# Reading the interface of a minibinder for a bdelloid EF-hand protein

The starting design is an 85-residue helical minibinder that lays its second helix across the target, an EF-hand domain-containing protein from Bdelloidea. However reasonable they look, all structures and binding effects described here are computed, not measured.

Target sequence: MGARSSRDTHENWDMNELSQATGVSPQQIQKIYQSFQQAAGRDGVLDQSEFAGLYSHFPGAQQQGPEYMQQQIPRLFRTFDRDRSGALSFDEFLNAIVMMNRNMPRQDRINFLVQQNNKQGRQQGDGRITPEYGHQVFRRLNDYYGLPPGTEHQCWKELDRNNRGYVTQNEFSQYISRQPVYNQRYQS

Starting design: SEESEEERERRKLREFRRFKRRLRQLERELERIEAYMRRRAGVASEEEAERLERKRRELYRQILQVWVLMVLSFTEEELERFERQ

Computed backbone of the complex, before any changes:
């Protein structure tokens, strides 16, 4: 019995879709969800301080010191708190956790950010990526990697140099995979 | 360094067992606090009830942390294999 089959739609996530997006099995998702619901309390979401508490116990985070944590936690939170409510829903939480998984190959993390976490910026049905969607993805990537706001416009301009008003998903992924900033480990 | 596949497997199994021990400890603590909360239902002050609920939620946060760490540390195949041992 997944949360989707027995829950109303206001949680707005599907077990099979989340399992495919994160690579986490449905059985593991169910166990995490049960604990998340109890930890989150009445409103069913985690605020930034609660997220920070969970993230700080991640092995890499404990070794990197307080300055890194001060910078990284807010960036991660902003990347995944898509409605800017100040809190993470379960699917946002799990997606953030998967992104922090250093065992996931770098390209898979990038594809994850491009494809699965942006319900509002879905690509066109023919696989073309619009400027609006591309700016949104670059904004999230650049926030995650510590680049200033506004740099997403330059990224899109470099990607769509011929001003076609679209790029293919392959072009988008290749651009991202070749950028030095997106190839750095979490150090800046 | 050059860790053999057997050494890596033994290290991961030790880590898995530590996570499982931690979960069992947390589950026992949760059972104790929930049993106490049931005995105090209807007689606890509002302040005591709030303190107990905060403690209960904190235990669930710790359980959540352990499950997240397990999912990040092991594949599904590794978890199934380690459960059999």
């Amino acid at each position: 019995m997944g949360a989707r089959s027995s829950r109303d739609t206001h949680e707005n996530w599907d077990m099979n879709e989340l399992s495919q997006a994160t690579g986490v099995s449905p059985q593991q998702i169910q166990k995490i969800y049960q604990s998340f619901q109890q930890a989150a309390g009445r409103d069913g979401v985690l605020d930034q301080s609660e997220f920070a508490g969970l993230y700080s116990h991640f092995p890499g985070a404990q070794q990197q010191g307080p300055e890194y944590m001060q910078q990284q936690i807010p960036r991660l939170f902003r990347t995944f708190d898509r409605d800017r409510s100040g809190a993470l829903s379960f699917d946002e939480f799990l997606n953030a956790i998967v992104m922090m998984n250093r065992n996931m190959p770098r390209q898979d993390r990038i594809n994850f950010l491009v494809q699965q976490n942006n319900k509002q910026g879905r690509q066109q049905g023919d696989g073309r990526i619009t400027p609006e969607y591309g700016h949104q993805v670059f904004r999230r990537l650049n926030d995650y990697y510590g680049l200033p706001p506004g740099t997403e416009h330059q990224c899109w301009k470099e990607l769509d140099r011929n001003n076609r008003g679209y790029v293919t998903q392959n072009e988008f992924s290749q651009y991202i995979s070749r950028q030095p900033v997106y190839n750095q480990r979490y150090q800046s | 360094s050059e860790e053999s596949e057997e050494e890596r497997e033994r290290r991961k199994l030790r880590e898995f067992r530590r996570f499982k021990r931690r979960l069992r400890q947390l589950e026992r603590e949760l059972e104790r606090i929930e049993a106490y909360m049931r005995r105090r239902a209807g007689v606890a002050s509002e302040e005591e009830a709030e303190r107990l609920e905060r403690k209960r939620r904190e235990l669930y946060r710790q359980i959540l942390q352990v499950w997240v760490l397990m999912v990040l540390s092991f594949t599904e195949e590794e978890l199934e294999r380690f459960e059999r041992q």

The binder's L64, V68 and L72 meet a largely hydrophobic target surface that includes I32, F36, L54, F58, F93 and I97. Earlier in the same helix, R56, Y60 and R61 sit by the target's Q38 and A39, while the third helix reaches the target's S25 and Q28. Each candidate edits the parent sequence, meaning the best binder so far, and is compared with it.

## 1. L64->Q

The predicted effect of L64->Q is strongly negative. Leucine sits among the target's I32, S35, F36, L54 and F93, whereas the glutamine variant cannot be placed reliably. Burying a polar amide in this oily pocket is probably too costly, and L64 stays.

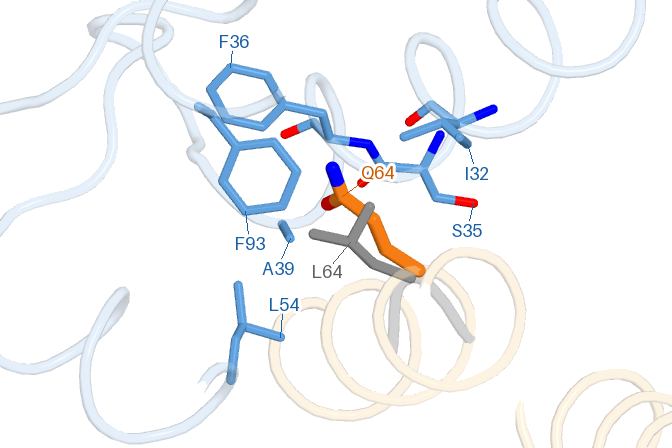
L64->Q laid onto the parent's pose, with the old side chain gray, the new one orange and target residues, including I32, F36 and F93, blue. These views use one predicted model apiece and draw its polar contacts as dashes; a bond that most other predictions lack is treated as absent in the text.

## 2. Q65->L

Q65->L has a positive predicted effect and enters the parent sequence. Glutamine touches the target's H57; leucine reaches F58 too. A nonpolar side chain seems to suit these rings, even though binder L64 loses target L54 and binder L72 loses a backbone hydrogen bond to target N103.

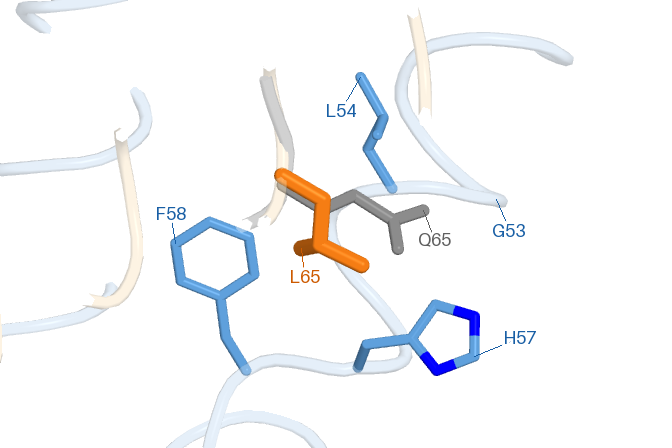
Q65->L beside the target's L54, H57 and F58.

## 3. E76->G

E76->G is predicted to be neutral and is not kept. Glutamate, in the third helix, rests against the target's S25, while glycine only grazes Q28. The S25 contact apparently contributes little.

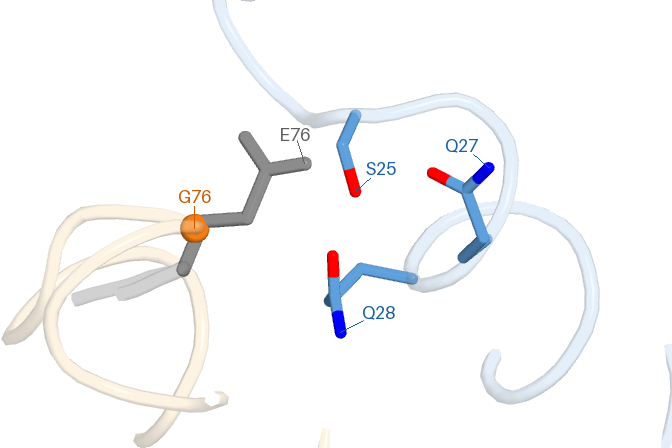
E76->G near the target's S25, Q27 and Q28.

## 4. W67->L

For W67->L the predicted effect is positive, and the edit is carried forward. Tryptophan lies against the target's K31; leucine keeps that contact and adds I32. The smaller aliphatic group may fit this edge of the hydrophobic surface more closely.

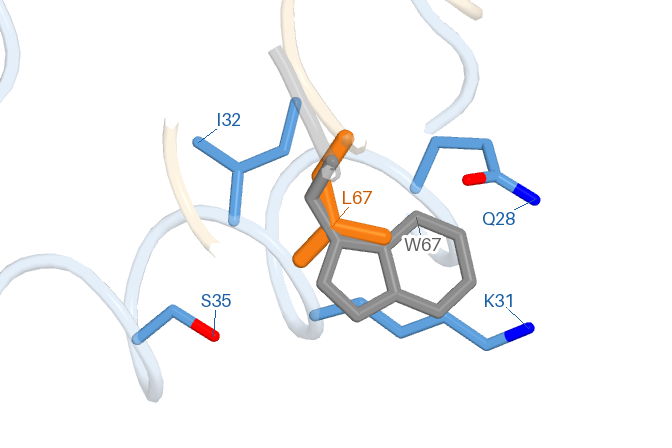
W67->L with the target's Q28, K31, I32 and S35.

## 5. R57->H

R57->H comes out strongly negative in the prediction, so arginine remains. In the parent sequence it forms hydrogen bonds to the backbone of target A39 and A40, plus a salt bridge with E50. Histidine, shorter and mostly uncharged, probably cannot replace these, and no dependable binding arrangement emerges.

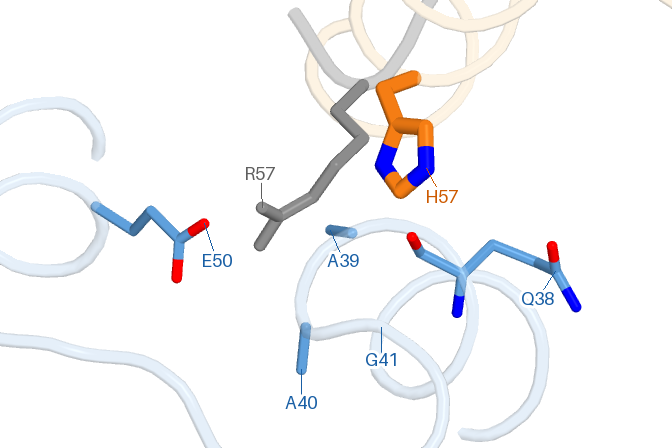
R57->H near the target's A39, A40 and E50.

## 6. L65->F

With L65->F, the predicted effect is strongly negative, and leucine is retained. Leucine fits against the target's H57 and F58, but phenylalanine leaves the binder's placement uncertain. Both are hydrophobic, so the ring's bulk or rigidity is the likely problem.

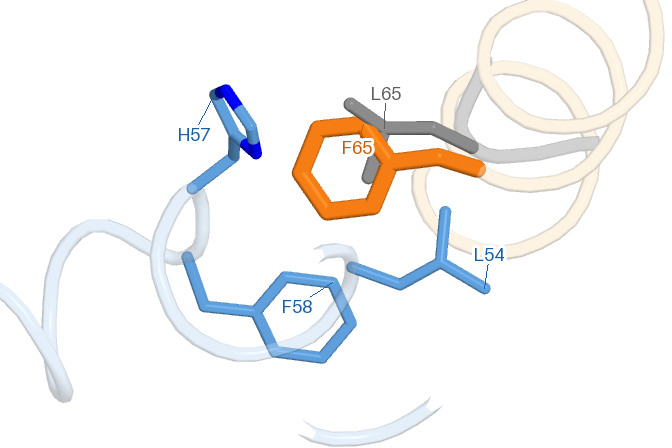
L65->F beside the target's L54, H57 and F58.

## 7. L72->Y

L72->Y has a negative predicted effect and is set aside. Tyrosine keeps the target's F58 and N101 but trades I97 for M100, and binder V71 loses target I32. The larger ring may nudge this end of the helix out of place.

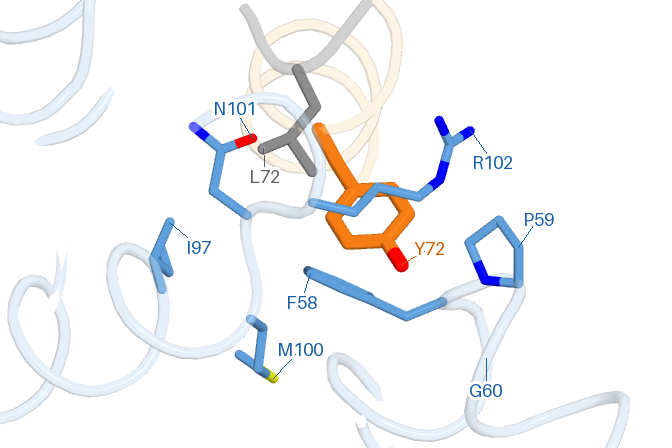
L72->Y among the target's F58, I97, M100 and N101.

## 8. L69->S

The predicted effect of L69->S is positive, so serine joins the parent sequence. Contact shifts from the target's F58 to P59, which binder L72 now touches too, while binder V71 loses target Q28 and I32. A smaller residue may let the helix settle differently, but these mixed changes do not clearly explain the gain.

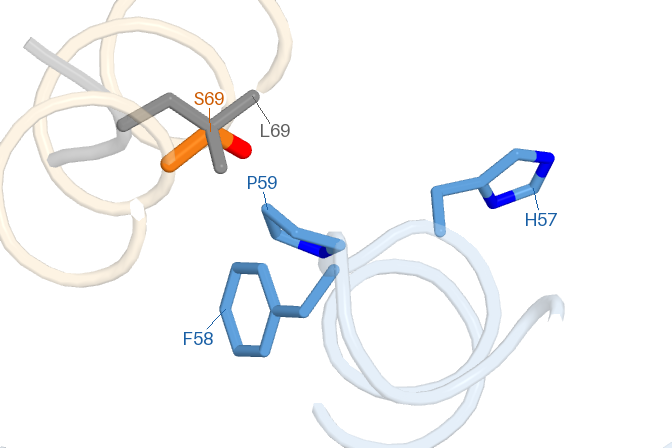
L69->S next to the target's H57, F58 and P59.

## 9. E27->L

E27->L leaves predicted binding about the same and is not adopted. Neither residue at this first-helix position touches the target consistently. Contacts shift elsewhere, including loss of the salt bridge from binder R57 to target E50, which suggests that the bridge is dispensable.

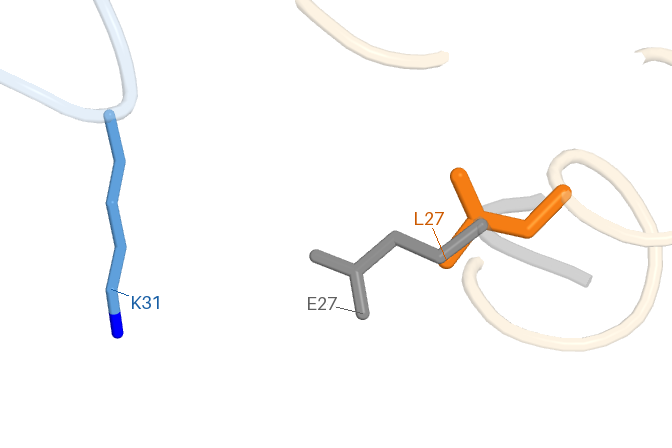
E27->L shown with the target's K31.

## 10. L65->V + L72->M

Together, L65->V + L72->M have a neutral predicted effect, and neither is kept. Valine adds the target's L54 to H57 and F58. Methionine retains target F58 and gains M100, but gives up P59, N101 and a backbone hydrogen bond to N103. The edits could each be harmless, or they could cancel.

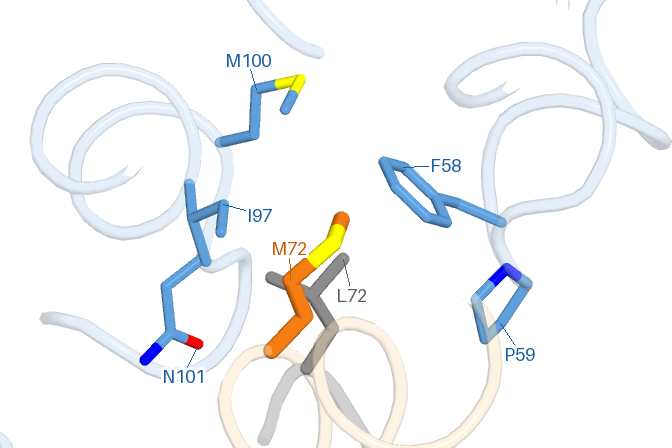
L72->M among the target's F58, P59, M100 and N101.

## 11. L64->P

For L64->P the predicted effect is strongly negative, and the parent sequence stands. Leucine nestles against the target's I32, S35, F36 and F93; with proline, the modelled complex is unreliable. Proline lacks the backbone amide hydrogen that a helix uses, so it probably distorts the helix as well as underfilling the pocket.

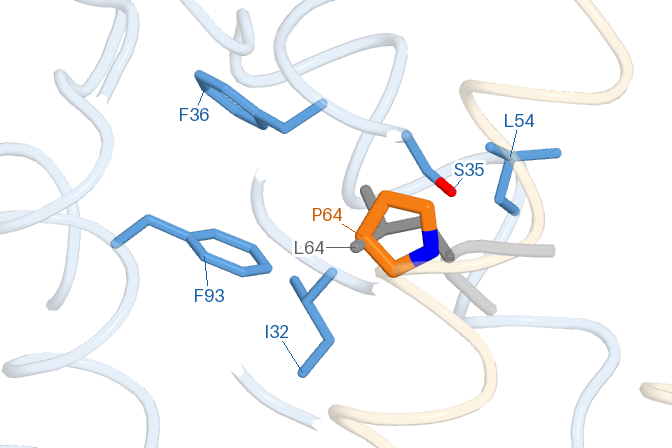
L64->P with the target's I32, F36, L54 and F93.

## 12. Y60->W + L65->I

Y60->W + L65->I give a positive predicted effect, and both are carried forward. Tryptophan's broader ring adds the target's Q34 to S35, Q38 and A39, while isoleucine adds L54 to H57 and F58. Meanwhile, binder L64 loses target I32, and binder R57 leans on target A39 without its hydrogen bond there or its E50 salt bridge. Wider packing may explain the gain, but neither edit can be credited alone.

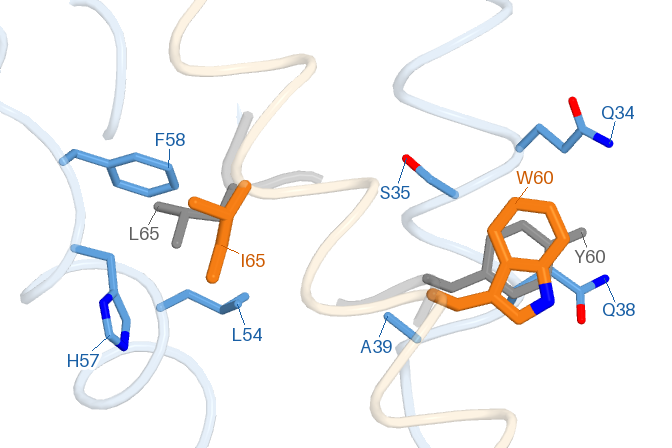
Y60->W + L65->I with target residues including Q34, Q38, L54 and F58.

## 13. L64->Y

L64->Y is strongly negative in its predicted effect and is dropped. Tyrosine keeps leucine's target partners, S35, F36, L54 and F93, and even adds I32. However, the binder's R57, W60 and V68 lose the target's A39, Q34 and F93, respectively. An oversized side chain may be propping its neighbours away from the surface.

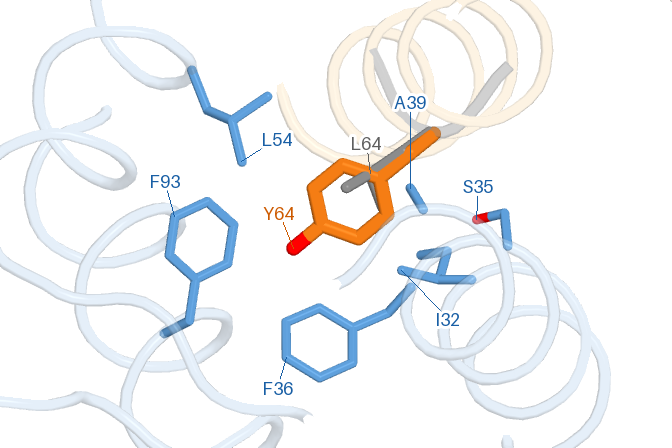
L64->Y among the target's I32, F36, L54 and F93.

## 14. V71->S

V71->S makes little predicted difference, so valine stays. Valine contacts the target's V24, Q28 and I32; serine keeps V24 and forms a hydrogen bond to Q28. That polar interaction may offset the lost packing.

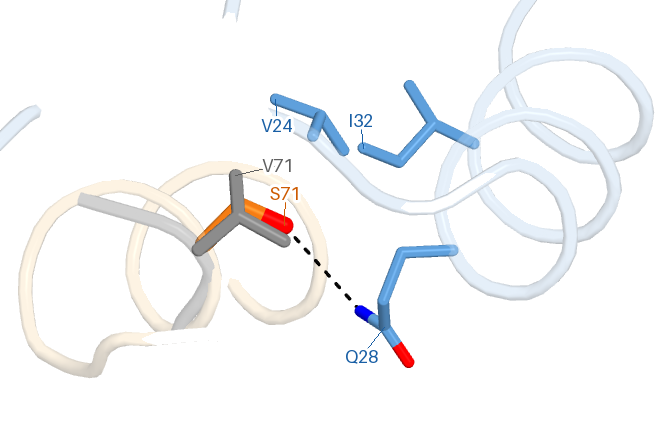
V71->S near the target's V24, Q28 and I32.

## 15. W60->K

The predicted effect of W60->K is negative, and tryptophan remains. The ring spans the target's Q34, S35, Q38 and A39, whereas lysine reaches only Q38. Binder R56 also loses its hydrogen bond to target Q38. A thin, flexible chain seems a poor substitute for a flat ring against this helix.

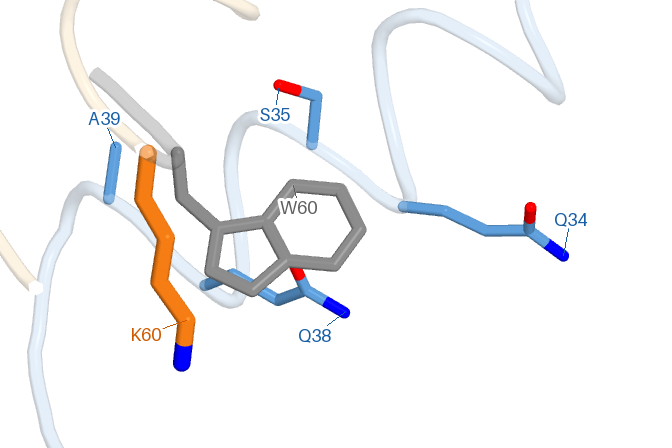
W60->K beside the target's Q34, S35, Q38 and A39.

## What this target wants from a binder

The best design overall is candidate 12, carrying Y60->W + Q65->I + W67->L + L69->S relative to the start. Their combined predicted effect is strongly positive, and the interface is modelled with confidence.

Final design: SEESEEERERRKLREFRRFKRRLRQLERELERIEAYMRRRAGVASEEEAERLERKRRELWRQILIVLVSMVLSFTEEELERFERQ

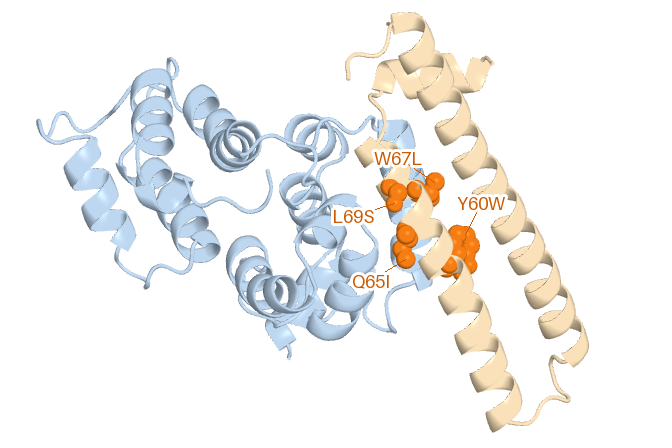
The final complex, with the target pale blue, the binder pale orange and side chains that differ from the start as orange spheres.

The predictions favor a helix that presents medium-sized aliphatic side chains to the target's hydrophobic surface. Binder position 64 calls for leucine against target F36, L54 and F93. Position 65 suits leucine or isoleucine by target H57 and F58, and leucine does better than the aromatic alternatives tried at 67 and 72. Binder V68 also lies in this core, though it is untested.

Beside the core, the predictions favor an aromatic ring at binder position 60, along target Q34 to A39, and arginine over histidine at 57. Serine is preferred to leucine at 69, while 71 tolerates serine and 76 tolerates glycine. The choices to avoid are glutamine or proline at 64, lysine at 60, and bulky rings at 64, 65, 67 or 72.